# Binding around a loop phenylalanine on a halobacterial protein

A phenylalanine in a surface loop marks this site, with a valine on a nearby strand and polar loops on either side. The target is a Tat (twin-arginine translocation) pathway signal sequence domain-containing protein from Halobacteria, and its partner is a 90-residue minibinder.

Target sequence: MSLPTRRRFLQAGFLTASVGSSGCLGLFESYPQTGLLLVNWGGEQPRTVVVRVTDTDDETLYHDTLTVPADGRLERENIVDTGPINVSAYVEGNPEFPFDRFFDFAGCRAARPVITVRNGVVTRIGKQDTCRPDEEPHD

Starting binder: DHELIKKLTKAFKKFADENDLDNPEATKDAYKDLEKEVKKLAEGYGYSDIKLKVMPNDKGEPMLVIRMFKKNDDGELELYYILINEEGLQ

Folding the sequences together gives this model.
């Protein structure tokens, strides 16, 4: 018996980050030129999204206000090249309904957070990444 | 939480049926009652830090947005969004 058509959005926010204490003893993790993808899922009008990306010290690395076309997508390249990061987004007009997600793209060749807007709300922050040769891409 | 969604949808449908959603001042007290009921229901299922709003969906229809948190098996808080119209999940 399958339940049908409407999607429930579930997203976990977690704050765990391992921060190396010494950079001179083999903590040579590299970070990709991290991109950003916004998706306006099924929207009948453009949506303006406020995006803020911070480091673990809550210092802003990237901050922009981006308008995603109706039922469309918006891509940005190279928004940050360090990590770990927290991505925070909300739709303009609804700042009390933000979505936040932590990412650590250490060792990835390519990565970008994916911000999904549905019904005028950011309902998911996912990712597209290619990390470590023996690891499958995952959310 | 299928049962929670059913209960939330029922509460929202009653609110929407009994109020003129184009007149927020006239619905202010009913909204406060809805807010209390939604928080009570969600807390009964282990959710916390609950915020909600009635706003139009992509089709301009009334929708209830609920933002809340629940601890996972590792003790970390997880963010949940539930978007409901009068017929259920969006």
């Amino acid at each position: 018996m399958s339940l049908p058509t409407r999607r429930r959005f579930l997203q976990a926010g977690f704050l765990t980050a391992s921060v190396g204490s010494s950079g001179c003893l083999g903590l040579f993790e590299s970070y990709p030129q991290t991109g950003l993808l916004l998706v306006n899922w099924g929207g009948e009008q453009p949506r303006t999204v406020v995006v803020r990306v911070t480091d673990t010290d809550d210092e802003t690395l990237y901050h922009d206000t981006l308008t995603v076309p109706a039922d469309g997508r918006l891509e940005r390249e190279n928004i940050v090249d360090t990590g770990p990061i927290n991505v925070s987004a909300y739709v303009e007009g609804n700042p009390e309904f933000p979505f936040d997600r932590f990412f650590d793209f250490a060792g990835c060749r390519a990565a970008r957070p994916v911000i999904t807007v549905r019904n005028g709300v950011v309902t998911r922050i996912g990712k597209q990444d290619t990390c470590r040769p023996d690891e499958e891409p995952h959310d | 939480d299928h049962e929670l969604i059913k209960k939330l949808t029922k509460a929202f449908k009653k609110f929407a049926d009994e109020n003129d959603l184009d007149n927020p001042e006239a619905t202010k007290d009913a909204y406060k009652d809805l807010e209390k009921e939604v928080k009570k229901l969600a807390e009964g299922y282990g959710y916390s830090d609950i915020k909600l709003k009635v706003m139009p969906n992509d089709k301009g229809e009334p929708m209830l947005v609920i933002r809340m948190f629940k601890k996972n098996d590792d003790g970390e808080l997880e963010l949940y969004y539930i978007l409901i119209n009068e017929e259920g999940l969006q």

The phenylalanine is the target's F97, which forms a hydrophobic patch with P98, F99 and V121. The binder faces this patch with three strands carrying M55, V65, R67, L79 and Y81. At one edge, binder K53 meets target N94 and E96. At the other, binder N57, D58, M63 and L83 gather around target N119.

All structures and binding changes here come from a computational model, not from measurement. Each step mutates the current lead, the best design so far, and is compared with it.

## The binder's sheet and its margins

Step 1 modifies the binder through I5V and V65L, and its predicted affinity falls. Position 5, in the first helix, has no lasting contact with the target in either form. V65, on the second strand, rests against target F97 and V121, whereas leucine keeps only F97. The binder shifts, its K53 loses the salt bridge to target E96, and its M55 trades target V121 for N94. Leucine may be too long here, although its effect is not separated from that of I5V.

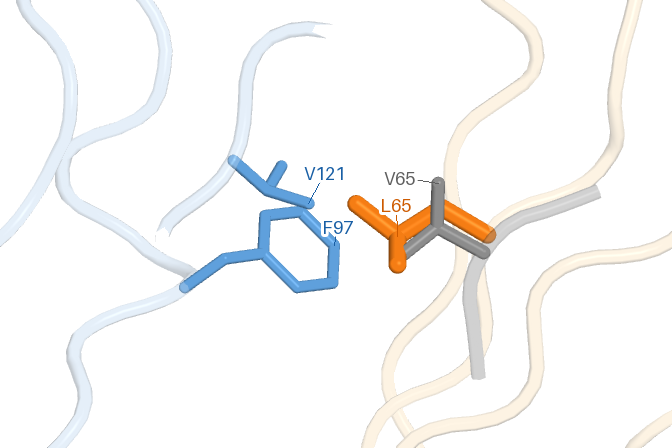
Binder mutation V65L, with the old side chain in gray, the new one in orange, and target F97 and V121 in blue. Dashes in these pictures mark polar contacts in a single prediction; the text goes by what most predictions agree on, which may be fewer bonds.

In step 2, the M55F and D58E variant's predicted affinity drops sharply, and the model cannot place it reliably. In the lead, M55 on the first strand lies against target G120 and V121. D58, in the following loop, forms a salt bridge with target R47 and hydrogen bonds with N119. Glutamate keeps the charge but may overreach these partners, and a rigid ring may fit less well than flexible methionine.

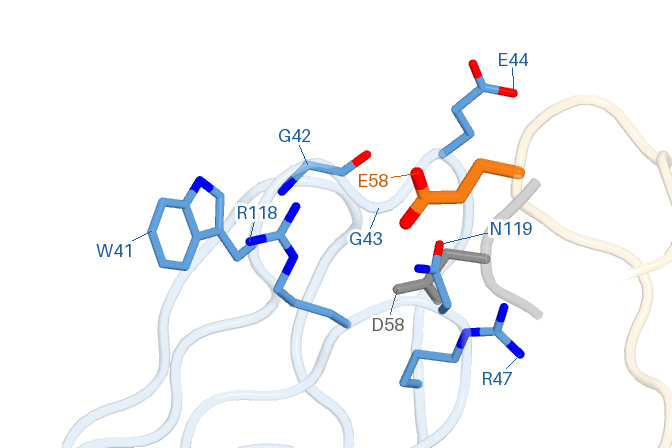
D58E among target W41, G43, R47 and N119.

Step 3 evaluates Q90P, and the prediction is strongly unfavorable. Q90, the binder's terminal residue, only grazes target R6 and N119, yet the proline variant has no dependable binding position. Such light contacts do not explain so large a loss.

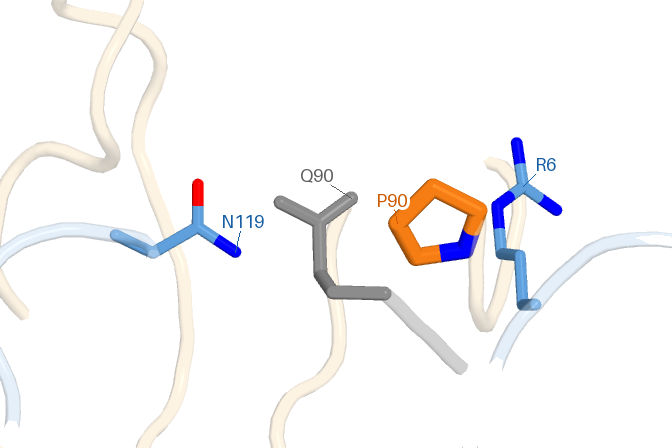
Q90P laid onto the earlier design's pose, near target R6 and N119.

In step 4, put simply, P56K and E78K are predicted to make the binder stick less tightly. P56, on the first strand, brushes target N119, and the lysine brushes R47 as well. Position 78, on the third strand, holds no contact before or after. The binder moves, and its Y81 stops packing against target P98. Losing proline's rigidity or bringing lysine near an arginine could contribute, but the contacts are too faint to decide.

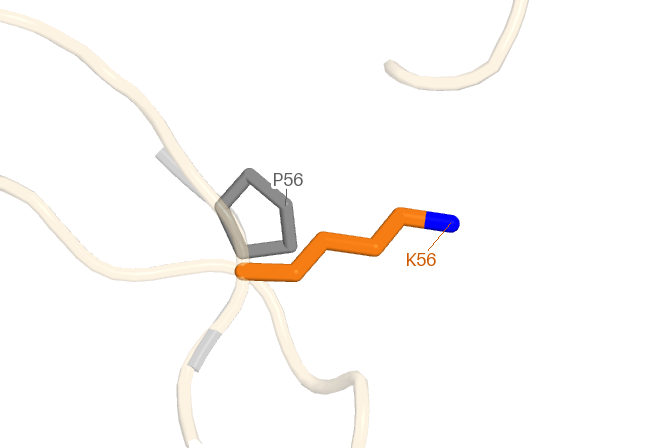
P56K, with no target residue close enough to be drawn.

Step 5 introduces K51W, D58R and V65Y, and computed affinity falls steeply, leaving no trustworthy complex. In the lead, K51 on the first strand only skims target E96 and F97, while D58 and V65 are well engaged. Arginine at 58 would replace attraction to target R47 with repulsion, and tyrosine at 65 could crowd F97 and V121. No single mutation can be assigned the loss.

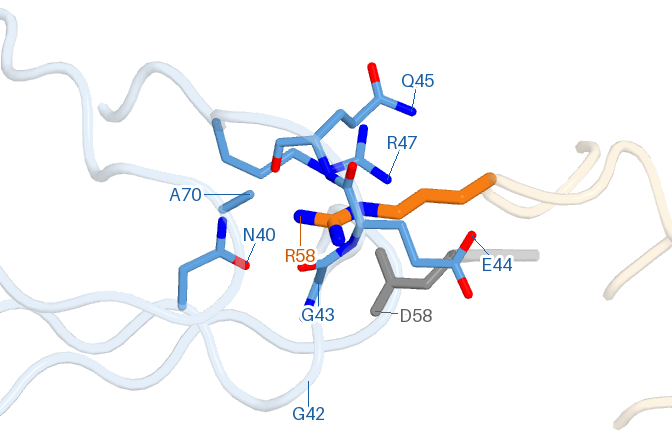
D58R laid onto the earlier design's pose, beside target G43, E44, Q45 and R47.

In step 6, the L52Y variant's modelled affinity decreases. Leucine and tyrosine at this first-strand position both make only glancing contact with target F97, but binder V65 loses touch with target V121. The cost therefore seems indirect, perhaps because the larger ring disturbs the binder's own sheet.

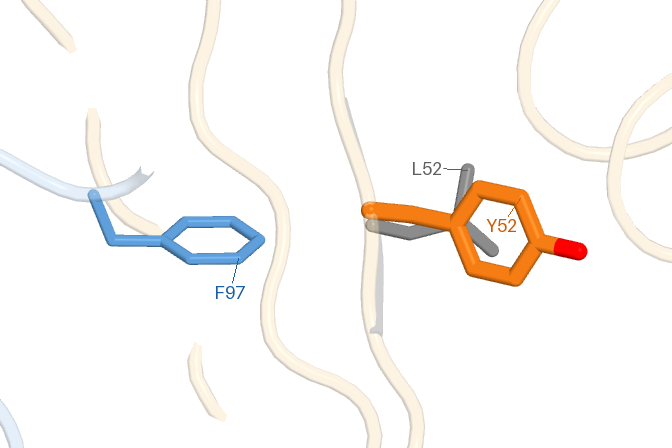
L52Y near target F97.

Step 7 tests M55E with Y80S, and the computed verdict is strongly unfavorable. The model finds no convincing placement. Glutamate would put a charge where methionine covers target G120 and V121, which offer no countercharge to repay the loss of water. Y80, on the third strand, has no stable target contact, though removing its ring might weaken the fold. The starting design remains the current lead.

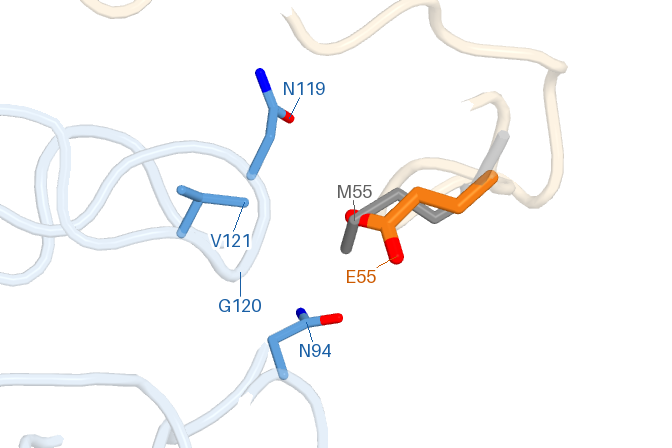
M55E with target N94, N119, G120 and V121.

## Around the target's F97 and F99

In step 8, Y81I is predicted to make the binder stick more tightly. The tyrosine, on the third strand, hydrogen bonds to the backbone of target F97 and P98 and lies against those residues, F99 and V121. Isoleucine touches only F99, but the binder resettles: its M55 reaches target N94, and its R67 gains a salt bridge to target D100. A compact hydrophobic side chain apparently allows a fit worth more than the contacts surrendered. Y81I is carried forward.

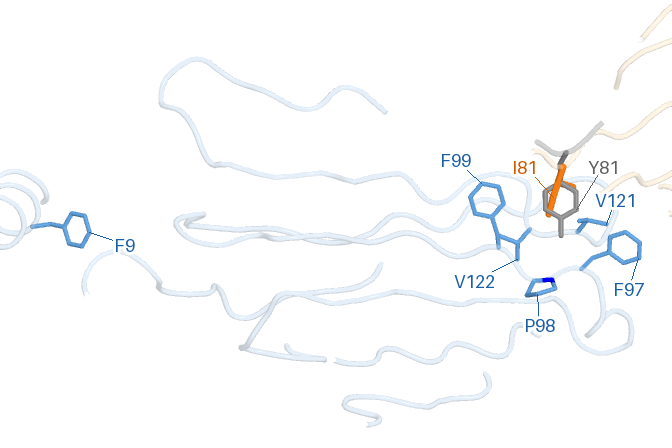
Y81I facing target F97, P98, F99 and V121.

Step 9 alters the new lead through V65H, R67A and I81L, and its expected affinity plunges, with no reliable bound arrangement. Alanine cannot reproduce R67's salt bridge to target D100 or its hydrogen bond to the P98 backbone. Histidine brings a larger, polar ring to target F97 and V121, and leucine changes the shape presented to F99. Any of these could contribute.

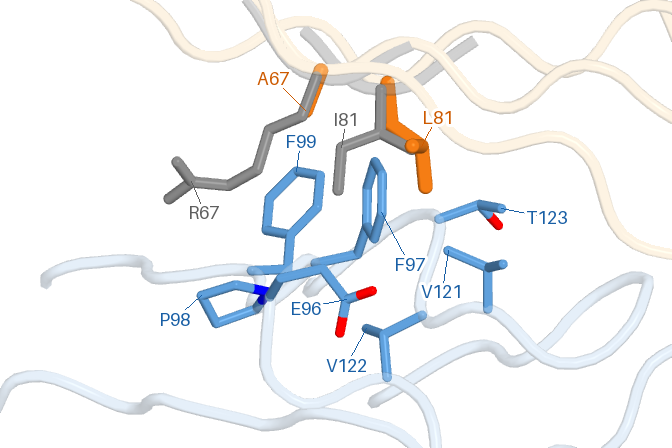
I81L and R67A laid onto the earlier design's pose, with target F97, P98, F99 and V121.

In step 10, the D74E variant's predicted affinity is roughly maintained. Neither acid in this binder loop makes a persistent target contact, so the extra length probably has little to disturb. The mutation is not kept.

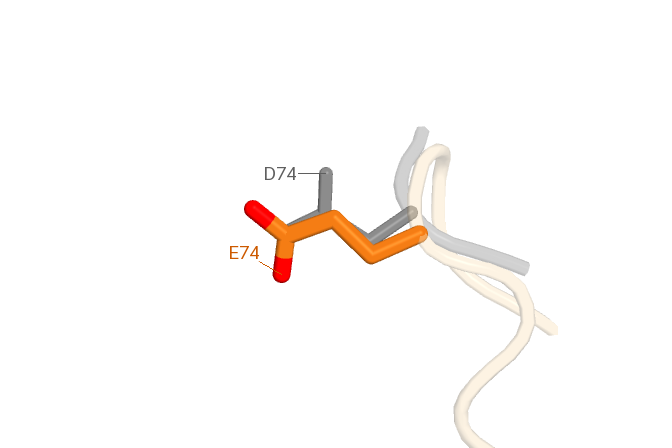
D74E, with no target residue near enough to appear.

Step 11 evaluates P56T, M63K and I66A, and the predicted effect is severely unfavorable. The variant cannot be positioned with confidence. In the lead, M63 on the second strand leans on target N119, while P56 and I66 only brush N119 and F97, respectively. Lysine adds charge at a packing contact, and the other mutations may loosen the binder's strands, but these effects cannot be told apart.

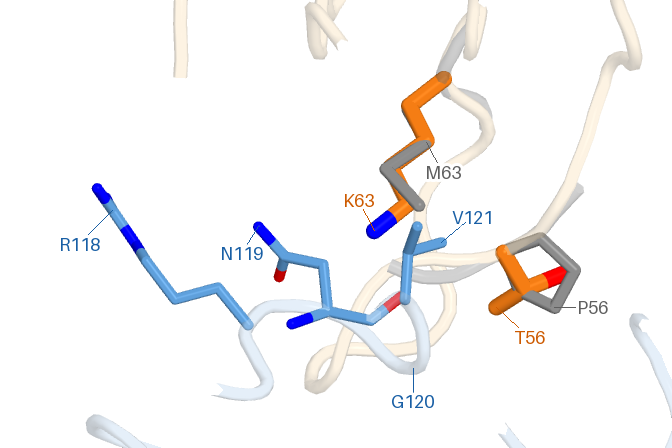
M63K and P56T laid onto the earlier design's pose, near target R118, N119, G120 and V121.

In step 12, L52Y, M55R and L79F are expected to make the binder stick far less tightly. Position 52 still grazes target F97, and phenylalanine at 79, on the third strand, meets F99 as leucine does. Arginine at 55, however, gives up methionine's packing against target N94 and V121 and sits close to the like-charged R47. Binder L83 also loses target N119. Repulsion is a plausible cause, added to the penalty that L52Y shows alone.

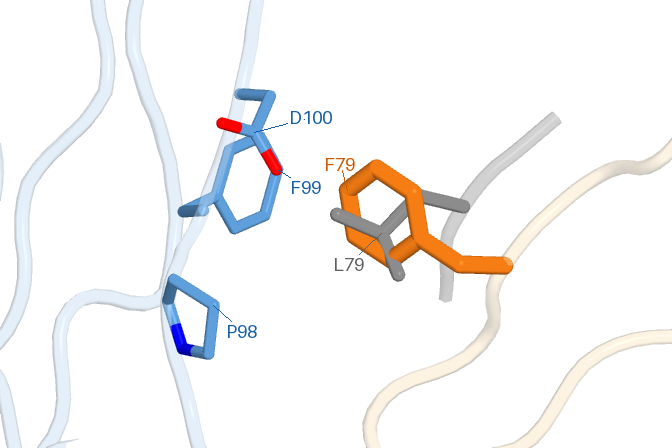
L79F beside target P98, F99 and D100.

Step 13 modifies the binder through R67Q alone, and its modelled affinity falls. Glutamine at this second-strand position still rests on target F97, but the binder shifts, and the D100 salt bridge disappears along with the packing and hydrogen bond to P98. The shorter, neutral side chain seems to offer nothing in exchange.

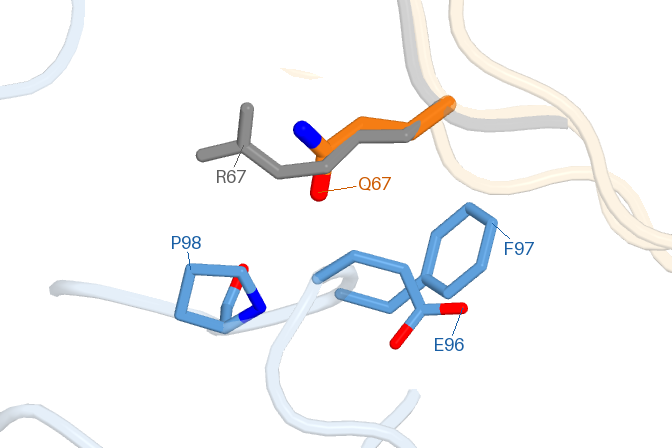
R67Q with the old binder laid onto the new pose, beside target E96, F97 and P98.

In step 14, the N23D, V65A and R67F variant's predicted affinity increases. Position 23, in a loop, has no regular target contact in either form. Phenylalanine at 67 forfeits arginine's polar bonds, as glutamine does, but lies against both target F97 and V121. Alanine at 65 keeps F97 and yields V121, and as the binder shifts, its I81 reaches target T123. The small residue may make room for the ring, whose hydrophobic contact could outweigh the lost salt bridge, though neither is tested alone. All three mutations join the current lead.

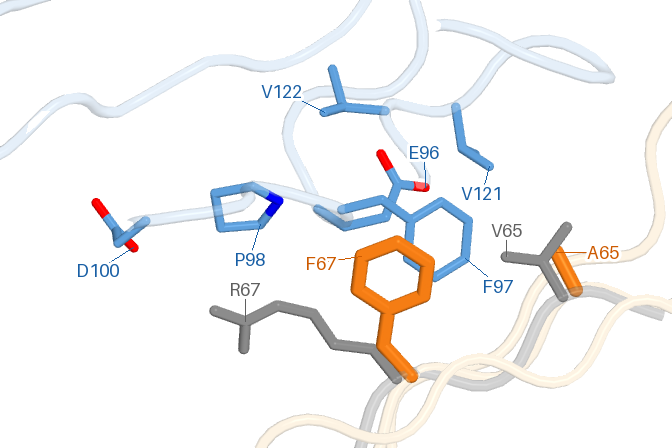
R67F and V65A with target F97, P98, D100 and V121.

## The polar rim and the binder's loops

Step 15 assesses K53I with N57S, and the prediction is heavily unfavorable, with no credible placement. In the lead, K53 on the first strand pairs with target E96, hydrogen bonds to N94 and the G93 backbone, and lies along F97. Isoleucine could supply only the packing. Serine also shortens the side chain that meets target N119. Losing lysine's charged tip is a likely cause, though not an isolated one.

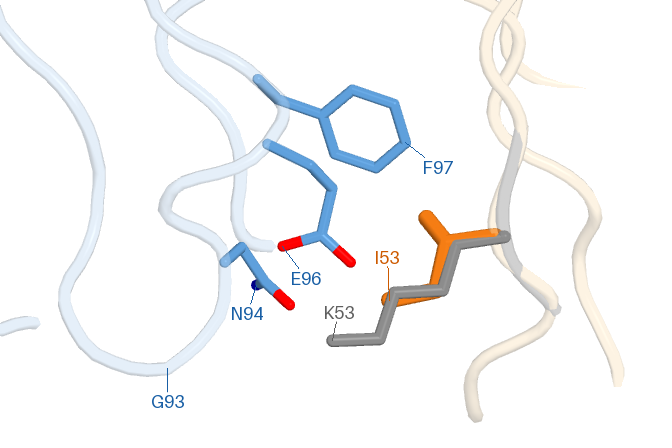
K53I laid onto the earlier design's pose, with target G93, N94, E96 and F97.

In step 16, put simply, P56Y, M63Q and L79V are predicted to make the binder stick much less tightly. Its position on the target becomes uncertain. Valine may fall short of target F99, which L79 reaches. Near target N119, glutamine makes a packing residue more polar, and tyrosine adds bulk where proline scarcely makes contact. Their separate costs are unknown.

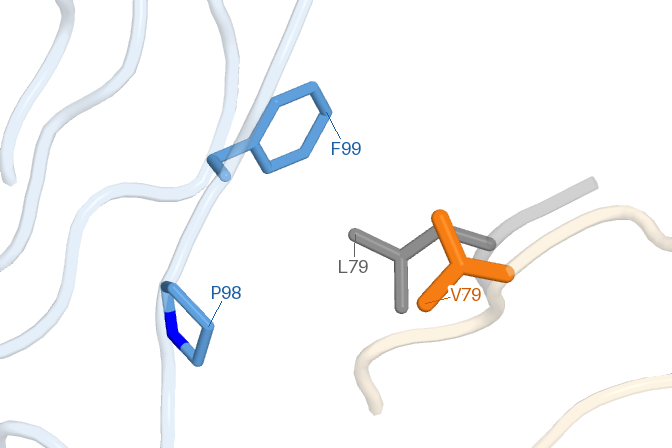
L79V near target P98 and F99.

Step 17 modifies the binder through E86K and E87K, and its predicted affinity rises. The binder shifts, but neither loop position engages the target consistently before or after, so direct contacts do not explain the gain. The target sequence has more acidic than basic residues, which makes longer-range attraction one possibility. Both mutations are kept.

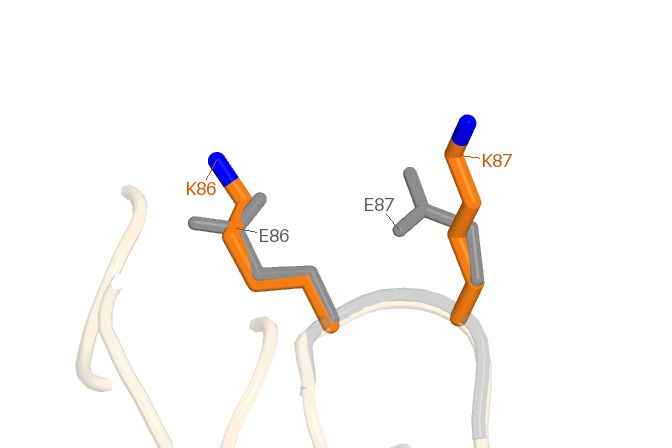
E86K and E87K, with no target residue close enough to be shown.

## What the site asks of a binder

The best design overall carries N23D, V65A, R67F, Y81I, E86K and E87K. It is predicted to bind far better than the starting design, and its interface is modelled with confidence.

Final binder: DHELIKKLTKAFKKFADENDLDDPEATKDAYKDLEKEVKKLAEGYGYSDIKLKVMPNDKGEPMLAIFMFKKNDDGELELYIILINKKGLQ

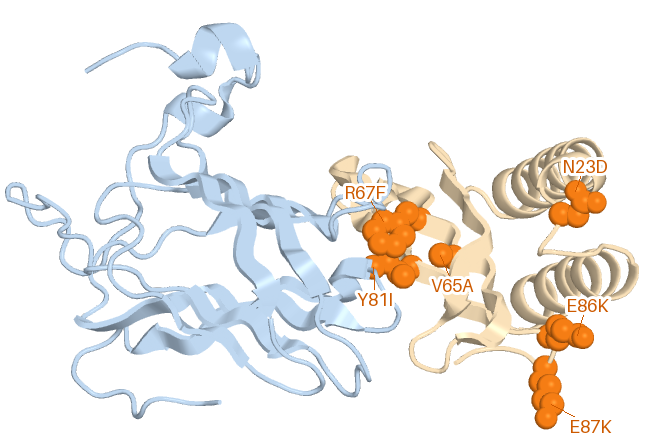
The whole final complex, with the target in pale blue, the binder in pale orange, and side chains that differ from the start as orange spheres.

The predictions favor a hydrophobic center with carefully matched sizes. A small residue at binder position 65 and an aromatic ring at 67 together cover target F97, with the ring extending to V121. Leucine at 79 and isoleucine at 81 meet target F99, and isoleucine is preferred to tyrosine despite making no side-chain hydrogen bonds. Flexible, uncharged M55 and aliphatic L83 complete the cover of target V121.

At the rim, the favored design keeps K53 for target G93, N94 and E96, the short acid D58 for target R47 and N119, and neutral N57 and M63 against N119. Support for these choices comes from their contacts and from combined mutations, so their individual weights are uncertain. The predictions also favor the lysine pair at binder positions 86 and 87.

Designs are predicted to fare worse when they include a residue larger than valine at 65, a charge at 55, or a positive side chain near target R47, although each of these appears only alongside other mutations. The clearest changes to avoid are those unfavorable on their own: R67Q, which sheds polar bonds without adding packing, and L52Y and Q90P, which show that a residue can matter even when it hardly meets the target.